# Minibinder mutations against Legionella lpg0089

This site on UPF0178 protein lpg0089, from Legionella pneumophila subsp. pneumophila, posed a problem of mixed chemistry. Its helical surface placed leucines and an isoleucine among polar and charged residues, next to a loop. A binder had to cover nonpolar side chains while leaving polar groups access to water or a partner. All structures and binding effects described here were computed, not measured.

Target sequence: MTIWIDADACPKMIKDILFRAAIRTNTNLILVANSYLTYPNSPFIRSVLVEKGYDRADHYITSHMKAKDLVITADIPLAAEVIVKQGLAMSPRGELFTANNIKQRLTLRDINEQLRSAGERTGGPSALSAKEKTNFANALDRWLAKSK

Starting 91-residue minibinder: LSERLRSYLRKRAFRRTFRKALRAFLRNPFFTAADVDDLDDDDEDEDDDEVEQVKSLFRLLFQQAEAGARDPAEARRKMARIFRVLERLMA

Each mutant was made from the baseline, the best design up to that point, and compared with it.

1. S7E, Q53D and I82T replaced the binder's Ser7, which had no steady contact, Gln53, which shared a backbone hydrogen bond with target Gln104, and Ile82, which rested on target Leu115. These mutations seemed to leave predicted affinity where it was, and were dropped. Asp53 formed a salt bridge with target Lys103, but Thr82 only grazed Leu115, so gain and loss may have cancelled.

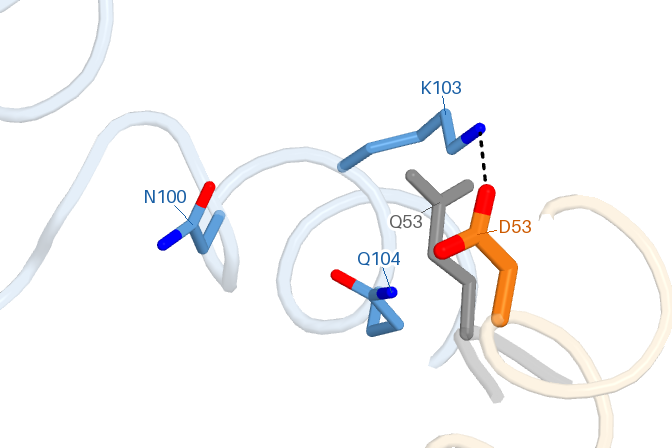
Q53D beside target Asn100, Lys103 and Gln104, with the old side chain gray, the new one orange and target residues blue. The close-ups each come from a single predicted structure, whose polar contacts are dashed; some don't hold up in repeat predictions, and the text doesn't count them.

2. L57V shortened a leucine lying against target Thr107, Leu108 and Ile111, and G68L replaced a glycine with no steady contact. With both included, the mutant was predicted to outbind the baseline, and replaced it. Val57 met target Gln104, while Leu68 reached the target loop at Arg121, Thr122 and Gly123. Covering that loop plausibly helped, though neither mutation was tested alone.

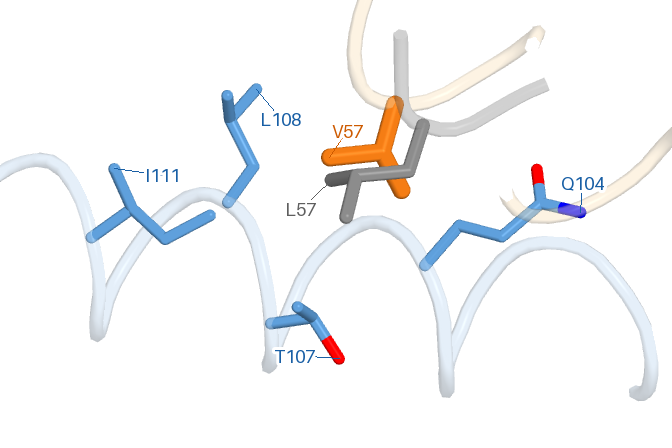
L57V with target Gln104, Thr107, Leu108 and Ile111.

3. L1Y altered a contact with target Gln114, and L60R one with target Arg105 and Leu108. The target was expected to be held about equally tightly, so the baseline stayed. Tyr1 still touched Gln114. Arg60 kept Leu108 and paired with target Glu95, an attraction perhaps offset by repulsion from Arg105.

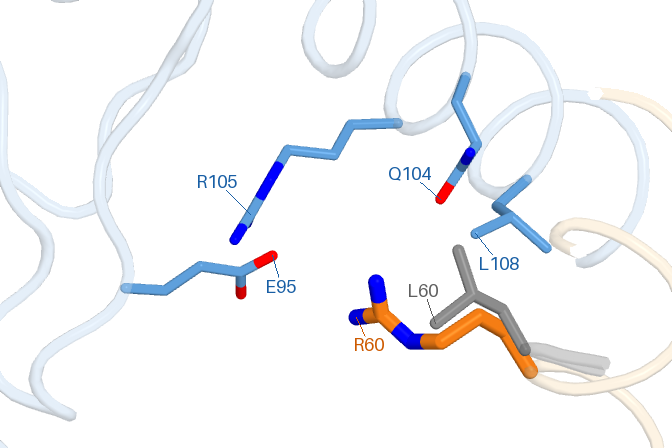
L60R with target Glu95, Gln104, Arg105 and Leu108.

4. L68Q and L86M replaced the leucines on the target's loop and Ile111, respectively. The pair made a looser binder in the prediction and was discarded. Gln68 hydrogen-bonded to the backbone of target Thr122, and Met86 scarcely reached Ile111. The new bond probably did not repay the lost nonpolar packing.

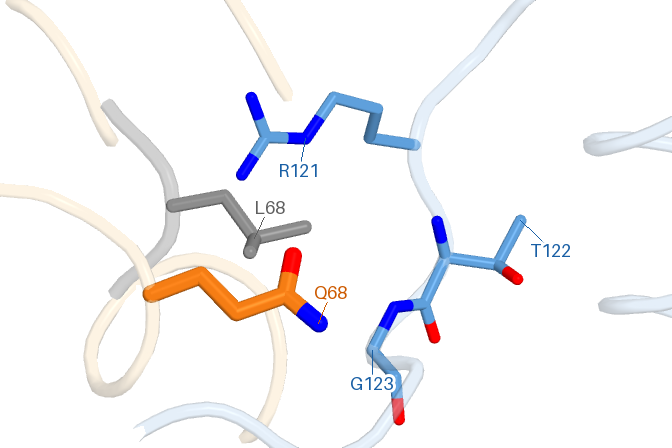
L68Q with target Arg121, Thr122 and Gly123.

5. R4S, V57L and K78R changed residues that, respectively, formed a salt bridge with target Asp110, leaned on Gln104 and brushed Arg121. The combination hurt predicted binding and was dropped. Ser4 hydrogen-bonded to target Lys103 and Thr107, Leu57 regained Thr107 and Ile111, and Arg78 paired with Glu120 close to the like-charged Arg121. Packing lost elsewhere, on target Leu108, Gln114 and Thr122, may have outweighed these gains.

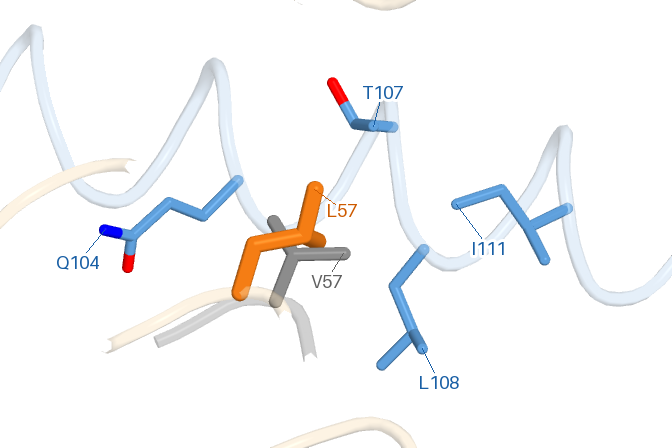
V57L with target Gln104, Thr107, Leu108 and Ile111.

6. L5R, V57N and L68N replaced Leu5 on target Asp110 and Ile111, Val57 on target Gln104, and Leu68 on the target loop. Afterwards the binder was predicted to bind far more loosely, and the baseline stood. The model could not place it reliably, so new contacts were unknown. Making three nonpolar contact residues polar probably removed too much hydrophobic surface.

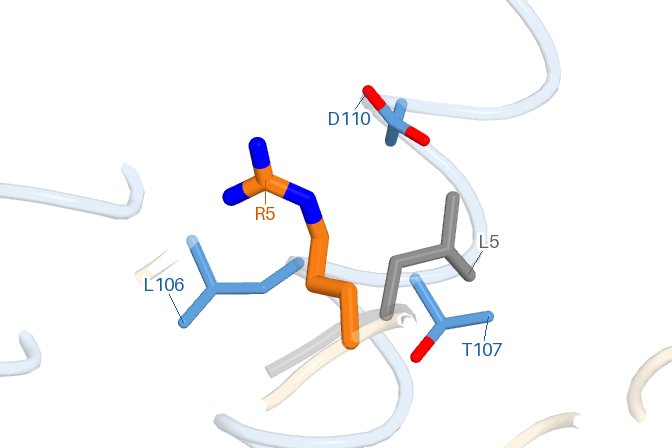
L5R with target Leu106, Thr107 and Asp110, the old binder laid onto the new pose.

7. R4K changed the arginine that paired with target Asp110 near the like-charged Arg109, and I82M changed a contact with target Leu115. Computed affinity appeared unchanged, and neither was kept. Met82 still covered Leu115, while Lys4 had no steady partner. The salt bridge may have been worth little with Arg109 so near.

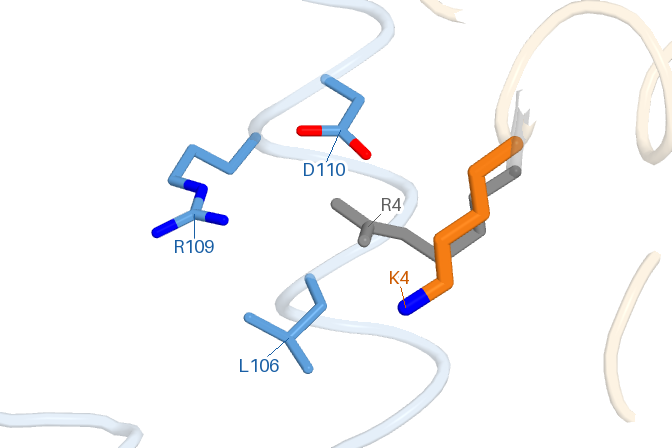
R4K with target Leu106, Arg109 and Asp110.

8. R4K, again at the salt bridge, came with L5R, which replaced the leucine on target Asp110 and Ile111. With these included, the binder was expected to underperform the baseline, which was retained. Lys4 was again unpartnered and Arg5 took over the salt bridge, but binder positions 5 and 61 both lost Ile111. Since mutant 7 had tolerated R4K, suspicion fell on L5R and the uncovering of Ile111.

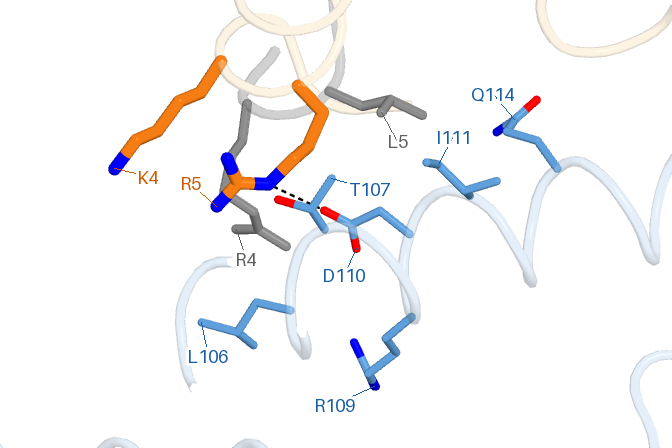
L5R and R4K with target Leu106, Thr107, Arg109, Asp110, Ile111 and Gln114.

9. Y8P, S56L and L68H replaced a tyrosine on target Thr107, a serine hydrogen-bonded to target Gln104, and the leucine on the target loop. The target was predicted to be held far more weakly, and the set was rejected. No trustworthy pose emerged to explain this. Proline may have disrupted the binder's first helix, and histidine may have suited the loop poorly.

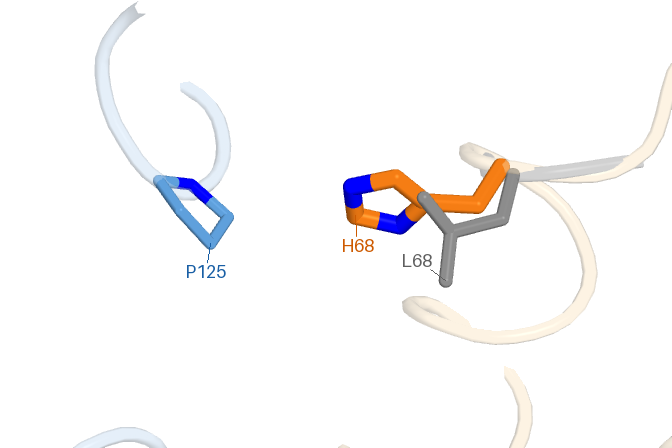
L68H with target Pro125, the old binder laid onto the new pose.

10. R10A and F25N changed residues without steady target contacts, while S56G removed the hydroxyl bonded to target Gln104. Together they made a tighter binder in the model, and this became the baseline. Ala10 and Asn25 stayed off the target, and Gly56 hardly met Gln104. However, binder Leu60 settled on Gln104, Val85 reached target Ala118, and Lys78 bonded to the backbone of target Arg121. A small repositioning may explain the gain, but no single mutation could be credited.

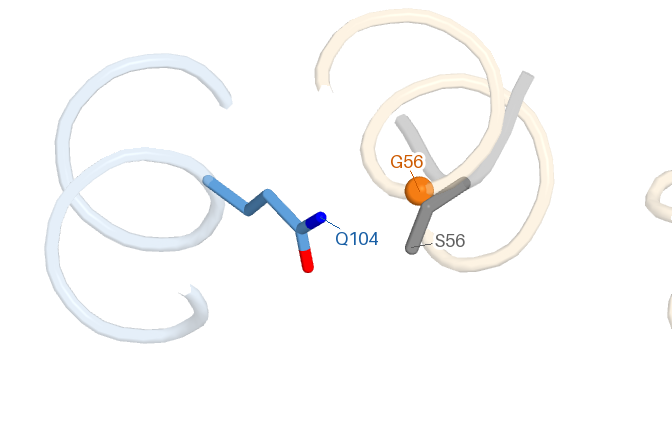
S56G with target Gln104.

11. Y8I, R27K and G56T changed the tyrosine on target Thr107, a noncontacting arginine and the glycine beside target Gln104. The change was neutral for predicted binding and was not adopted. Ile8 kept Thr107, suggesting that the ring was dispensable. Thr56 gained contact with Gln104 as binder Leu60 lost it, possibly an even trade.

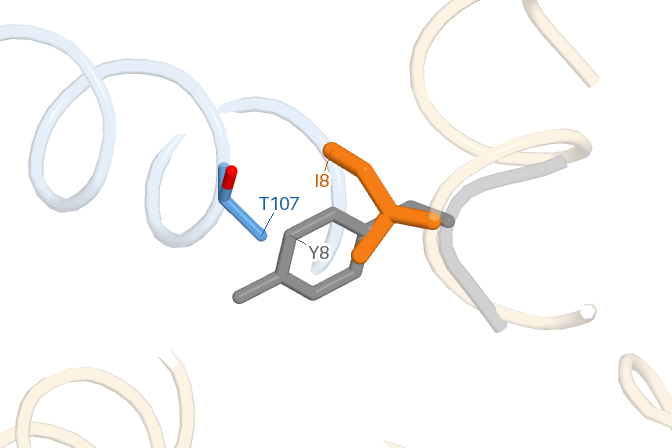
Y8I with target Thr107.

12. L39I and R77A lay outside the interface, while I82Y enlarged the residue on target Leu115. The binder was expected to bind as before, and the baseline stayed. Tyr82 kept Leu115, touched target Glu120 and hydrogen-bonded to the backbone of Arg121. Binder Lys78 lost its bonds to those last two residues, so tyrosine apparently just took its place.

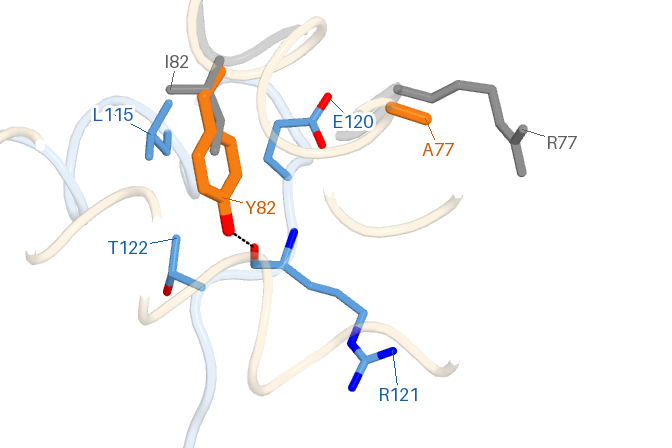
I82Y and R77A with target Leu115, Glu120, Arg121 and Thr122.

13. Y8V, E46L and Q53L replaced the tyrosine on target Thr107, a noncontacting loop glutamate, and a glutamine that bonded to target Asn100 and lay against Lys103 and Gln104. Predicted affinity seemed slightly higher, and all three entered the baseline. Val8 and Leu53 preserved the packing, and Leu46 made no steady contact. New hydrogen bonds, from binder Ser2 to target Asp110 and from binder Glu52 to Asn100 and Gln104, may have supplied the small gain.

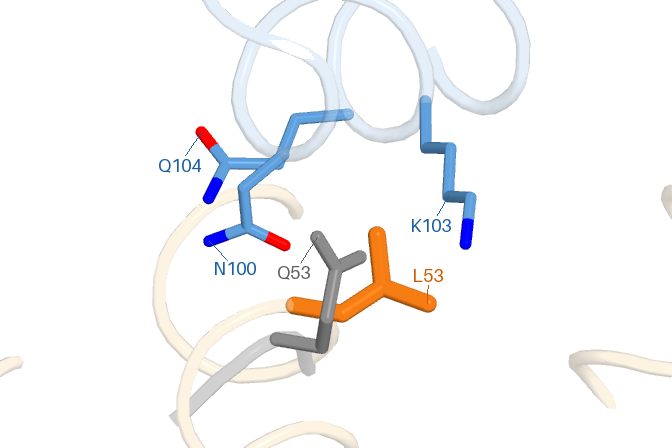
Q53L with target Asn100, Lys103 and Gln104.

14. L1N and V57N replaced the leucine on target Gln114 and the valine now touching target Gln104 and Thr107. Carrying both, the binder fell below the baseline in predicted binding and was set aside. Asn1 only skimmed Gln114, and Asn57 kept just Thr107. Partly burying an amide without a hydrogen-bond partner may have added to the cost of lost packing.

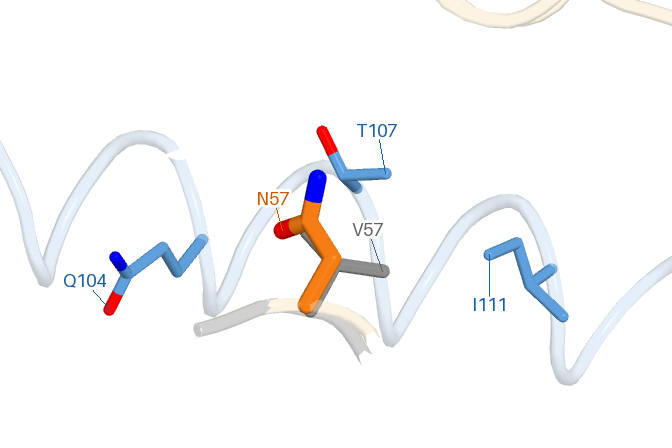
V57N with target Gln104, Thr107 and Ile111.

15. V8S and V57S changed both valines on target Thr107, the latter also touching Gln104. The modelled hold on the target was weaker, so the valines stayed. Ser8 lost steady contact, and Ser57 retained only Thr107. Serine was probably too small and polar to cover this patch.

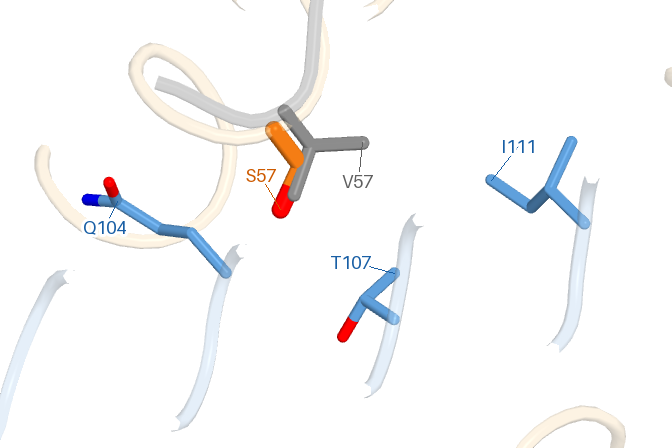
V57S with target Gln104, Thr107 and Ile111.

16. R4D and L5N replaced the arginine on target Leu106 and Asp110 and the leucine on Asp110 and Ile111. The binder was predicted to be neither tighter nor looser, and the baseline stood. Asp4 had no steady partner, but Asn5 hydrogen-bonded to target Thr107, Asp110 and the Leu106 backbone, while binder Leu9 picked up Ile111. That compensation may explain why this mutant fared better than those carrying Arg5.

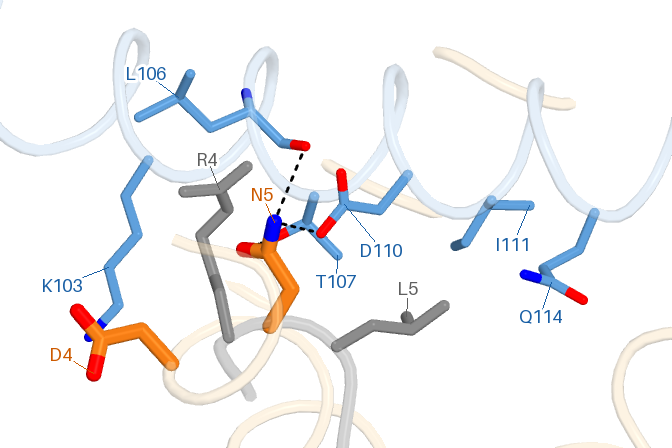
L5N and R4D with target Lys103, Leu106, Thr107, Asp110, Ile111 and Gln114.

The best design overall was mutant 13, which carried Y8V, R10A, F25N, E46L, Q53L, S56G, L57V and G68L. It was predicted to bind far better than the starting design, with moderate confidence in its interface.

Final sequence: LSERLRSVLAKRAFRRTFRKALRANLRNPFFTAADVDDLDDDDEDLDDDEVELVKGVFRLLFQQAEALARDPAEARRKMARIFRVLERLMA

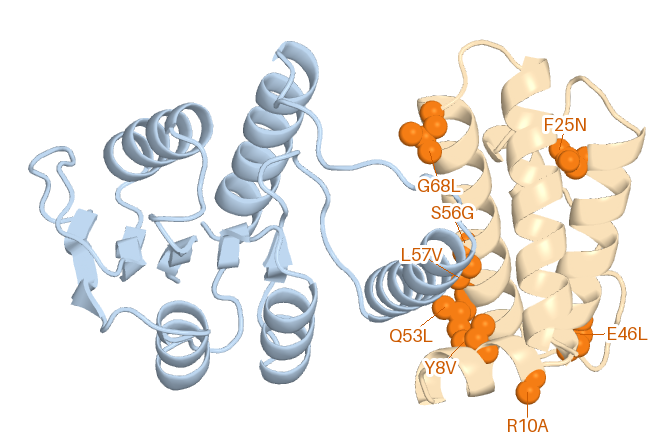
The final complex, with the target pale blue, the binder pale orange and side chains that differ from the start as orange spheres.

The predictions favored nonpolar coverage of the target's helical face, extended onto its loop. Binder Leu5, Leu60, Leu61 and Leu86 together covered target Leu108 and Ile111, while binder Ile82 and Val85 covered Leu115. Binder Gln64 and Arg81, never mutated, supplied polar links to target Asn112 and Glu120. The preferred designs had leucine at binder position 68, compact valine at 57 and a nonpolar side chain at 8, whereas positions 4, 53 and 82 tolerated varied chemistry.

Mutations always came in groups, so these preferences remain inferences. The predictions argued against polar residues at 57 or 68, arginine at 5 and proline within the first helix. They also gave little reward for new salt bridges or hydrogen bonds that came at the expense of packing.